A lone phenylalanine was the only aromatic residue at the binding site on the target, a bacterial phosphatase. It lay on a strand, in a site that combined aliphatic side chains with several arginines. The binder was a helical minibinder of 77 residues. All structures and changes in binding described here were computed from predicted interfaces, and none was measured.

The target sequence was: MDELKNETRIGRFTVAGQPTDEELEHLSERGYGLVVNVRPSEELEEAEEPKVVHAGCAYENVPITRQTISREHVLRVREAADQALGLDVLIH

The starting binder sequence was: MNKPLKVLIGMLTYLEEMKDKANKSPKKRKKAKKAIKKFEDIIEKILEKAKSGESDYEELEKELDEHADKLIDELKQ

Predicted starting complex, target first:
């Protein structure tokens, strides 16, 4: 399988750039169970969540910036990832 | 933004590793819970340094790894 744009992987977590529509369609086949989008909610591509859910993955928007990253964000992502145990998590 | 997120996924991975060790060893469960609380405090401290600009992310990642390795090694003993 081709790697995602600017992919960095540690354990079951992958940080990458914006996936293409084709990449979103095949997330479940690649072993992903959760997508976490860290962009501000007003910047989200509206069609992304339906595509991720259609592919069989959970979807969570956790807005994070360099200036706002906090323990709460770590715990929110951890809680969401706990709902997808055994599956990989994409953060973008 | 990639550097802050790289530190984030390291934190998540270490937390999962500590939780897994607690679940696999009932006699270590209490010790692992204590280590997890210590690590959560370390996470807060590292993230505050990141927000203040006090240290660069390469230094913070190294600090995270050192603390996590020490706590995980303690769970093996």
């Amino acid at each position: 399988m081709d790697e995602l744009k600017n992919e960095t992987r540690i354990g079951r977590f992958t940080v990458a750039g914006q996936p293409t529509d084709e990449e979103l369609e095949h997330l479940s086949e690649r072993g992903y169970g959760l997508v976490v989008n860290v962009r501000p909610s007003e910047e989200l591509e509206e069609a992304e969540e339906p595509k991720v859910v259609h592919a069989g993955c959970a979807y969570e928007n956790v807005p994070i910036t360099r200036q706002t990253i906090s323990r709460e964000h770590v715990l929110r992502v951890r809680e969401a990832a706990d709902q997808a145990l055994g599956l990989d998590v994409l953060i973008h | 933004m990639n550097k802050p997120l790289k530190v984030l996924i390291g934190m998540l991975t270490y937390l999962e590793e500590m939780k897994d060790k607690a679940n696999k060893s009932p006699k270590k469960r209490k010790k692992a819970k204590k280590a997890i609380k210590k690590f959560e405090d370390i996470i807060e401290k590292i993230l505050e340094k990141a927000k203040s600009g006090e240290s660069d992310y390469e230094e913070l990642e190294k600090e995270l790894d050192e603390h996590a390795d020490k706590l995980i090694d303690e769970l093996k003993q």

In the starting model, the binder's first helix lay across the target's I10, F13, V15, V74 and R78. Its second helix ran past the target's R71 to the loop around I69, and its third reached R66. Each trial introduced one or more mutations into the running best, initially this design, and was compared with it.

Trial 1 made I43V in the second helix, where the isoleucine rested against the target's V74. The design ranked about the same and was not kept. The valine, one carbon shorter, had no consistent contact, and the binder adopted a different pose. The original contact may have contributed little, although the rearrangement complicated that reading.

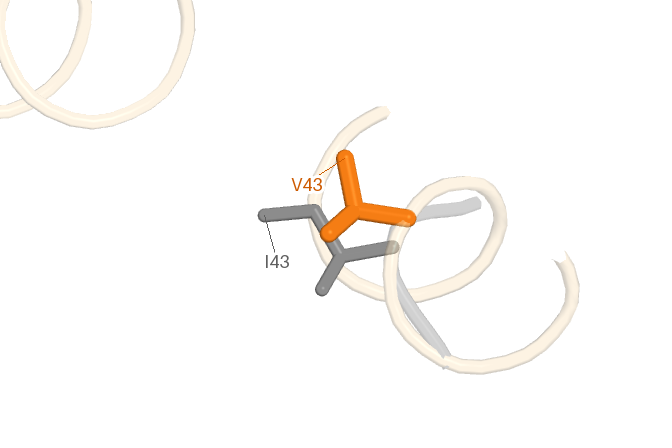
I43V is shown with the old binder laid onto the new pose, the old side chain gray and the new one orange; target residues, blue in the close-ups, are too distant to be drawn here. Here and below, any dashes link polar atoms that lie close in one sampled model; only those that persist from model to model count as bonds in the text.

In trial 2, E40Y replaced a second-helix glutamate that formed salt bridges with the target's R71 and R78. Predicted affinity was essentially unchanged, so the glutamate stayed. The tyrosine lay against the target's R71 and L75 and hydrogen-bonded to R78, while the binder's E44 lost its salt bridge to R71. The added packing plausibly offset the lost charge pairs.

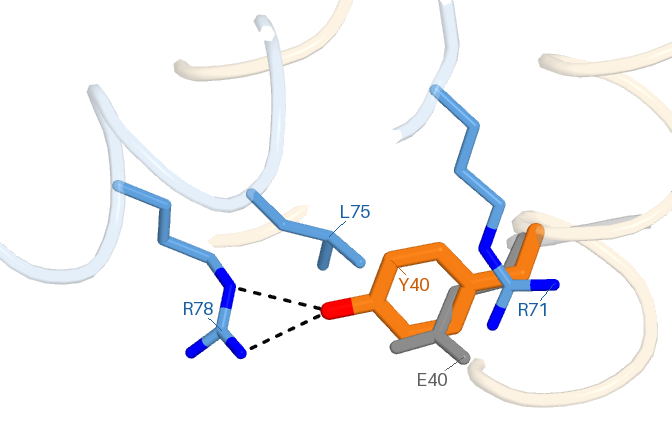
E40Y is shown with the target's R71, L75 and R78.

Trial 3 combined N2R/P4L/K51R. In the first helix, the asparagine only grazed the target's N6 and V15, and the proline its R66 and I69; in the second, the lysine lay against Q67 and I69. Predicted affinity increased, and this design became the running best. The binder's R2 now packed against the target's N6 and hydrogen-bonded to its backbone, L4 made fuller contact with the target's R66 and I69, and R51 added a hydrogen bond to the I69 backbone. Firmer attachment to these loops probably helped, but no single mutation could be credited.

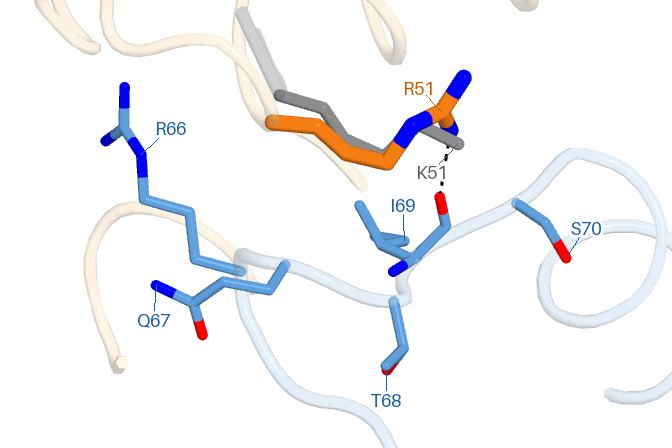
K51R is shown with the target's R66, Q67, T68, I69 and S70.

The third helix was mutated in trial 4 by Y57I, at a tyrosine that both packed against and hydrogen-bonded to the target's R66. The mutation was predicted to stabilize the complex and was carried forward. Isoleucine kept the packing without the hydrogen bond, and the binder's D41 regained a salt bridge with the target's R71. A compact aliphatic group may have suited the arginine's hydrocarbon stem, though the local contacts did not clearly explain the gain.

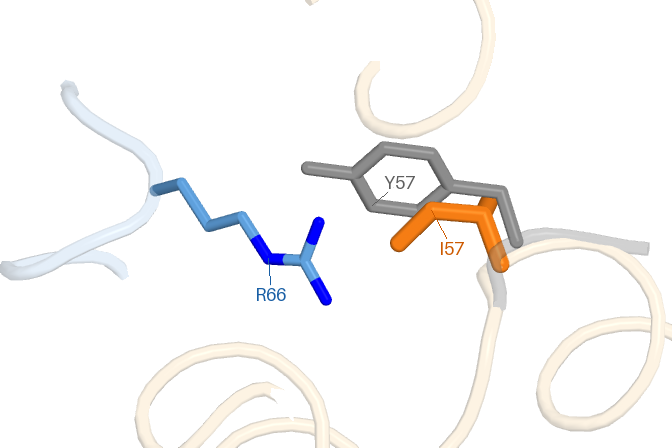
Y57I is shown with the target's R66.

Trial 5 introduced A50V in the second helix, where the alanine's backbone hydrogen-bonded to the target's R66. The ranking hardly moved, and alanine was retained. Valine preserved the bond and added no contact of its own, consistent with a main-chain interaction that tolerated either small side chain.

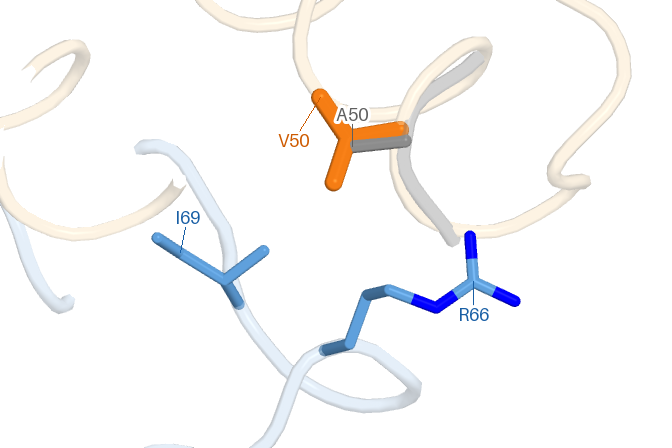
A50V is shown with the target's R66 and I69.

In trial 6, L8E altered a first-helix leucine that lay on the target's V74. The variant ranked worse and was dropped. Glutamate still reached V74 but found no salt bridge. Placing a carboxylate against a nonpolar surface probably cost hydration with little in return.

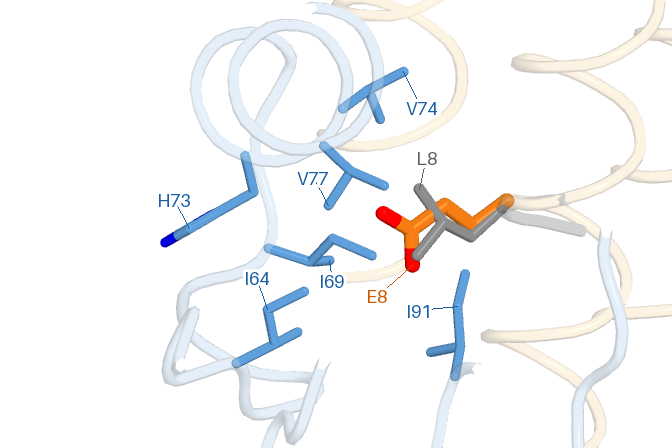
L8E is shown with the target's I64, I69, H73, V74, V77 and I91.

Trial 7 made I9F/L12F/L47I. In the first helix, I9 contacted the target's I10, F13 and V15, and L12 its F13, V74, V77 and R78; in the second, L47 met the target's I69 and S70. Predicted affinity decreased sharply, and the set was discarded. The binder could not be placed reliably, so no new contacts could be assigned. Two added rings may have crowded the middle of the interface, but the mutations could not be judged separately.

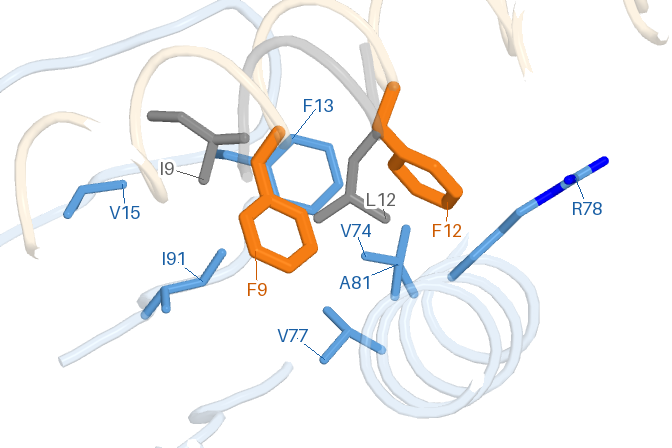
I9F and L12F are shown with the target's F13, V15, V74, V77, R78, A81 and I91.

L4F/K19Q/I43A followed in trial 8. The leucine had touched the target's R66 and I69, the lysine had paired with D82, and the isoleucine by then leaned on R71. Together the mutations were predicted to destabilize the complex greatly, and none was kept. The phenylalanine reached only R66, the glutamine and alanine made no lasting contacts, and the binder's E16 lost its salt bridge to the target's R12. The penalty may have reflected these losses accumulating.

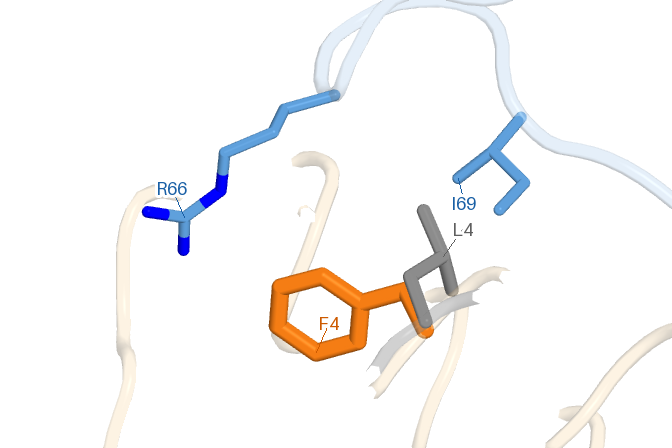
L4F is shown with the target's R66 and I69.

Trial 9 tested L5V, at a first-helix leucine that contacted the target's V15, V38 and I91. Predicted affinity decreased, so leucine remained. The valine no longer held any of the three and the pose shifted, with the binder's M11, T13 and L15 also losing contacts. Leucine's reach into this hydrophobic cluster appeared to help position the whole helix.

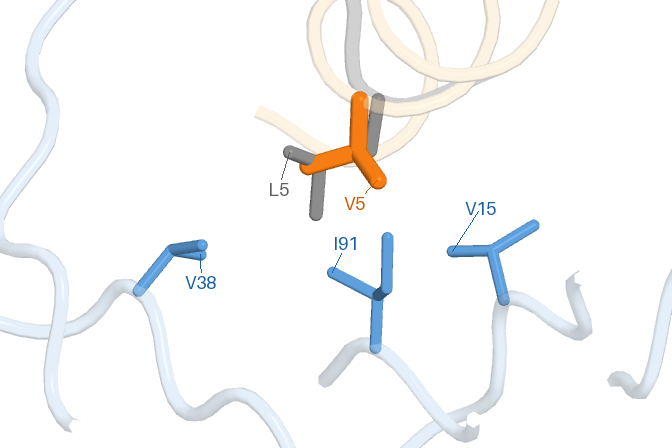
L5V is shown with the target's V15, V38 and I91.

In trial 10, I9F was made alone, replacing the isoleucine that sat on the target's I10, F13 and V15. It ranked far worse and was rejected. The ring kept F13 but exchanged I10 and V15 for V77 and I91, and the binder's T13 lost its hydrogen bond to the target's I10 backbone. The bulkier residue probably disturbed the seating of the helix on the strands. This mutation could therefore have accounted for much of the decline in trial 7.

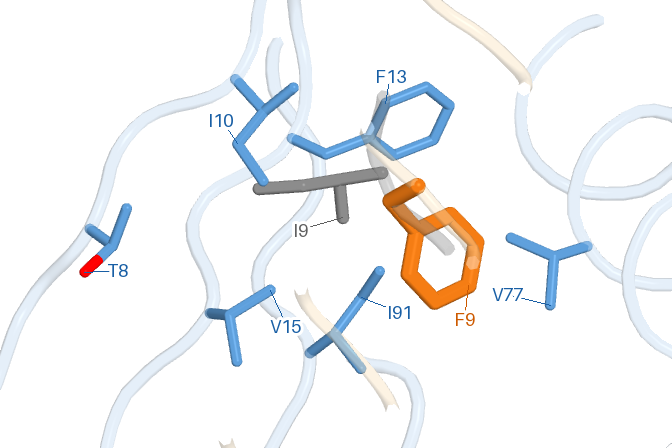
I9F is shown with the target's T8, I10, F13, V15, V77 and I91.

Trial 11 made L15V farther along the first helix, where the leucine packed against the target's R78. Predicted affinity decreased markedly, and the running best stood. The valine had no stable partner, and the binder settled into another pose. A short, β-branched residue was probably unable to reach the arginine's stem, and it is also less favorable in a helix.

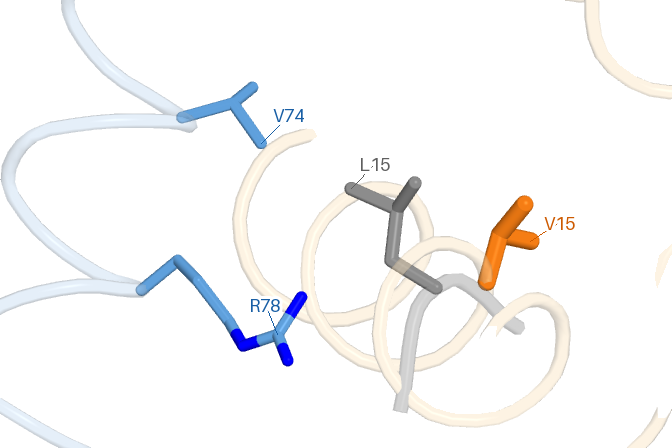
L15V is shown with the target's V74 and R78.

Trial 12 brought together R2M/K19R/R51W. The binder's R2 lay on the target's N6 and its K19 paired with D82, while its R51 spanned the target's Q67, T68 and I69 and hydrogen-bonded to the I69 backbone. The combination ranked much worse and was set aside. Methionine touched the target's N6, V15 and A16, and the new arginine kept the D82 bridge but approached the like-charged R78. Tryptophan retained only Q67. Repulsion and a weaker hold on the loop were both plausible causes.

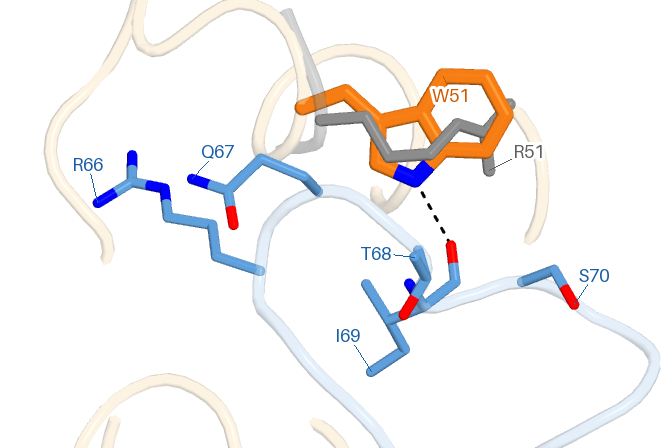
R51W is shown with the target's R66, Q67, T68, I69 and S70.

Trial 13 applied M1T to the binder's N-terminal residue, which rested on the target's T65. The mutation was predicted to destabilize the complex and was not adopted. Threonine made no persistent contact, suggesting that methionine's long, flexible side chain was needed to reach the loop.

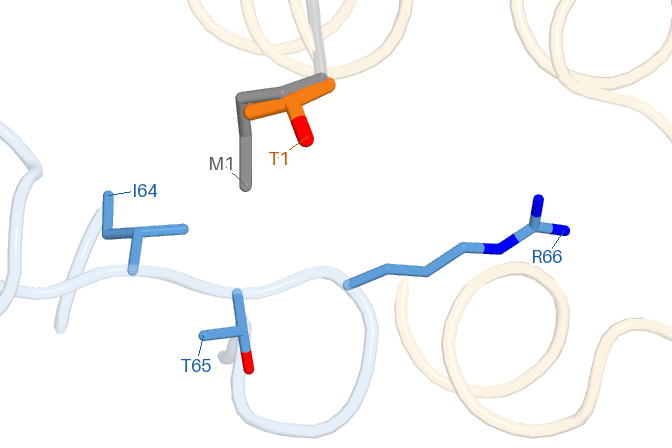
M1T is shown with the target's I64, T65 and R66.

In trial 14, R2L/L47V/S55D changed the arginine beside the target's N6, the leucine on its I69 and S70, and a loop serine whose backbone hydrogen-bonded to its R66. A large decrease in predicted affinity ruled the set out. No dependable binding pose emerged, leaving the cause unresolved. As in trial 7, L47 had been replaced by a β-branched residue, but other mutations accompanied it both times.

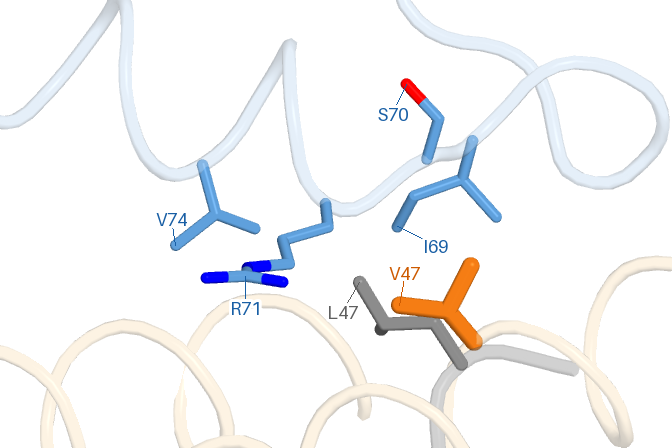
L47V is shown with the target's I69, S70, R71 and V74.

Trial 15 comprised L4Q/L15D/D41H. The binder's L4 packed against the target's R66 and I69, its L15 against R78, and its D41 formed a salt bridge with R71. The design ranked far worse and went no further. Its position on the target was too uncertain for contacts to be read. Making two packing residues polar while removing a charge pair may have been too much to absorb, even with an aspartate introduced near R78.

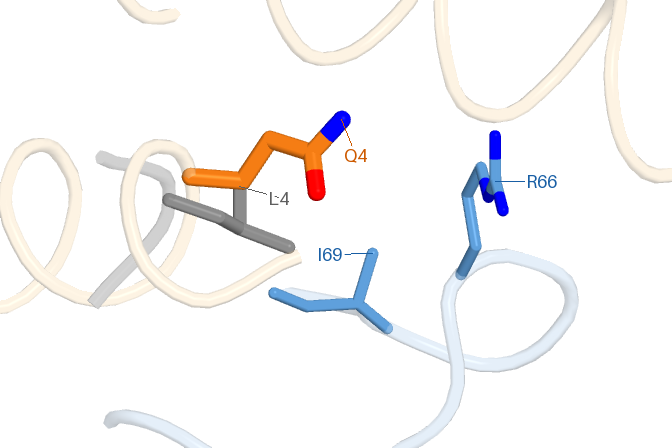
L4Q is shown with the target's R66 and I69.

Trial 16 made L15F, at the leucine that lay along the target's R78. Predicted affinity increased, and the variant became the running best. The phenylalanine kept R78 and also reached the target's L75, while the binder's E40 and I43 gained contacts with L75 and V74, respectively. Taken with the valine result, this suggested that the position rewarded a large nonpolar residue able to cover more of the target's helix.

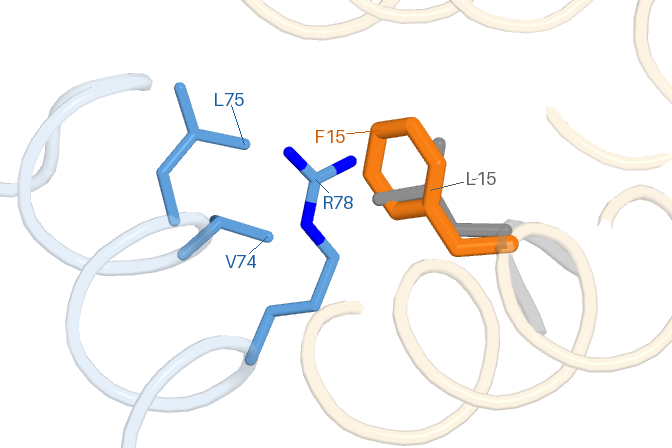
L15F is shown with the target's V74, L75 and R78.

Trial 17 introduced K6E/E16D/E61M. The binder's K6 lay across the target's T8 and I10; its E16 packed against the target's R12 and F13, forming a salt bridge with R12 close to the like-charged D82; and its E61, in the third helix, had no regular partner. The set was predicted to destabilize the complex and was not retained. The new glutamate packed against and hydrogen-bonded to T8 but left I10. The aspartate kept the bridge but no longer packed on R12, and the methionine stayed off the target. Reduced packing was a possible explanation.

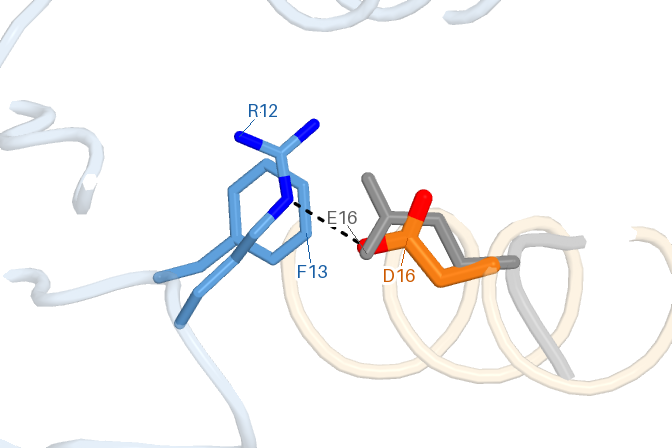
E16D is shown with the target's R12 and F13.

In trial 18, K6E was made by itself, exchanging the lysine that covered the target's T8 and I10. Predicted affinity decreased steeply, and lysine was kept. The glutamate held only a hydrogen bond to T8. Since both variants carrying it lost I10, the lysine's hydrocarbon chain had probably served as a packing surface. The contacts did not settle why the triple mutant fared less badly.

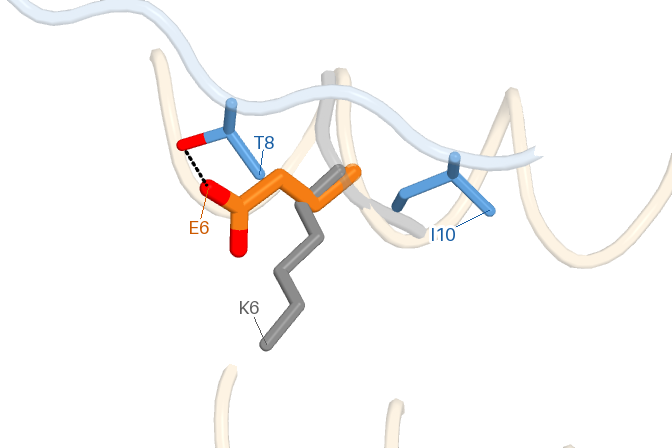
K6E is shown with the target's T8 and I10.

Trial 19 made R2Q/E16A/I57T. The arginine packed against the target's N6 and hydrogen-bonded to its backbone, the glutamate engaged R12 and F13, and the isoleucine rested on R66. This variant ranked far worse and was discarded. Glutamine moved to the target's V15 and A16, alanine made no regular contact, and threonine only brushed R66. The binder's T13 also lost its hydrogen bond to the target's I10, and its E40 the bridge to R78. The interface seemed to have loosened at several points, with no one mutation identifiable as the cause.

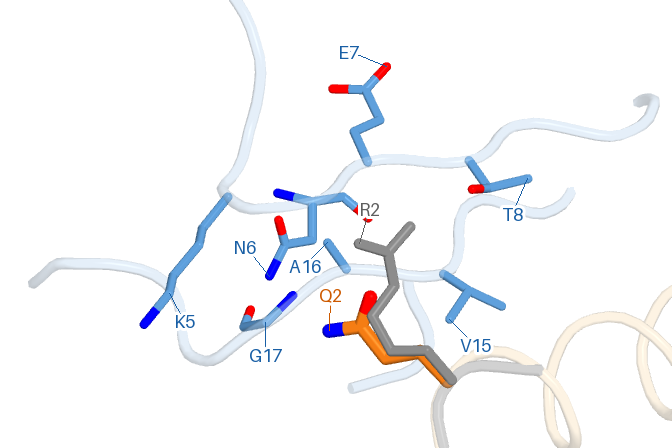
R2Q is shown with the target's K5, N6, E7, T8, V15, A16 and G17.

The best design overall came from trial 16 and carried N2R/P4L/L15F/K51R/Y57I. It ranked far better than the starting design, and its interface was predicted with confidence.

Its sequence was: MRKLLKVLIGMLTYFEEMKDKANKSPKKRKKAKKAIKKFEDIIEKILEKARSGESDIEELEKELDEHADKLIDELKQ

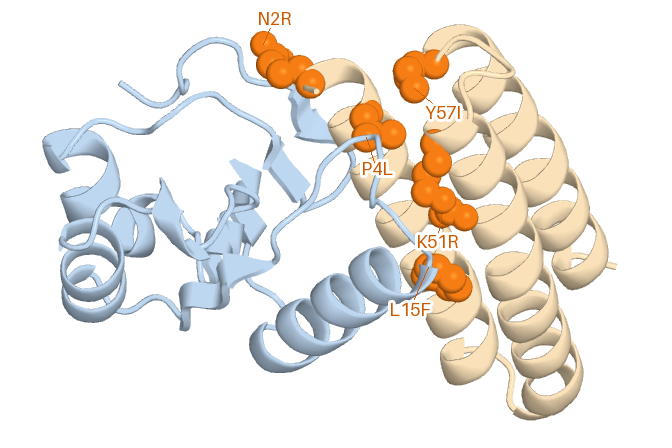
The whole final complex is shown with the target pale blue, the binder pale orange and the side chains that differ from the start as orange spheres.

The predictions favored a binder whose first helix presented a closely fitted nonpolar face. Its leucine at position 5 reached the target's V15, V38 and I91; its isoleucine at 9 sat on I10, F13 and V15; and its leucines at 8 and 12 covered V74. Size preferences were local: phenylalanine was favored at binder position 15, over the target's L75 and R78, but strongly disfavored at 9. The long side chains of the binder's M1 and K6 were also preferred.

Around this core, the predictions favored isoleucine at binder position 57 against the target's R66 and, as a group, R2, L4 and R51 against the target's loops. The binder's E16, K19 and D41 paired with the target's R12, D82 and R71, though their individual worth was not isolated, and positions 40, 43 and 50 each tolerated the one substitution tested alone. The changes to avoid, by these predictions, were shortening the side chain at binder position 1, 5 or 15, placing glutamate at 6 or 8, and adding aromatic bulk at 9.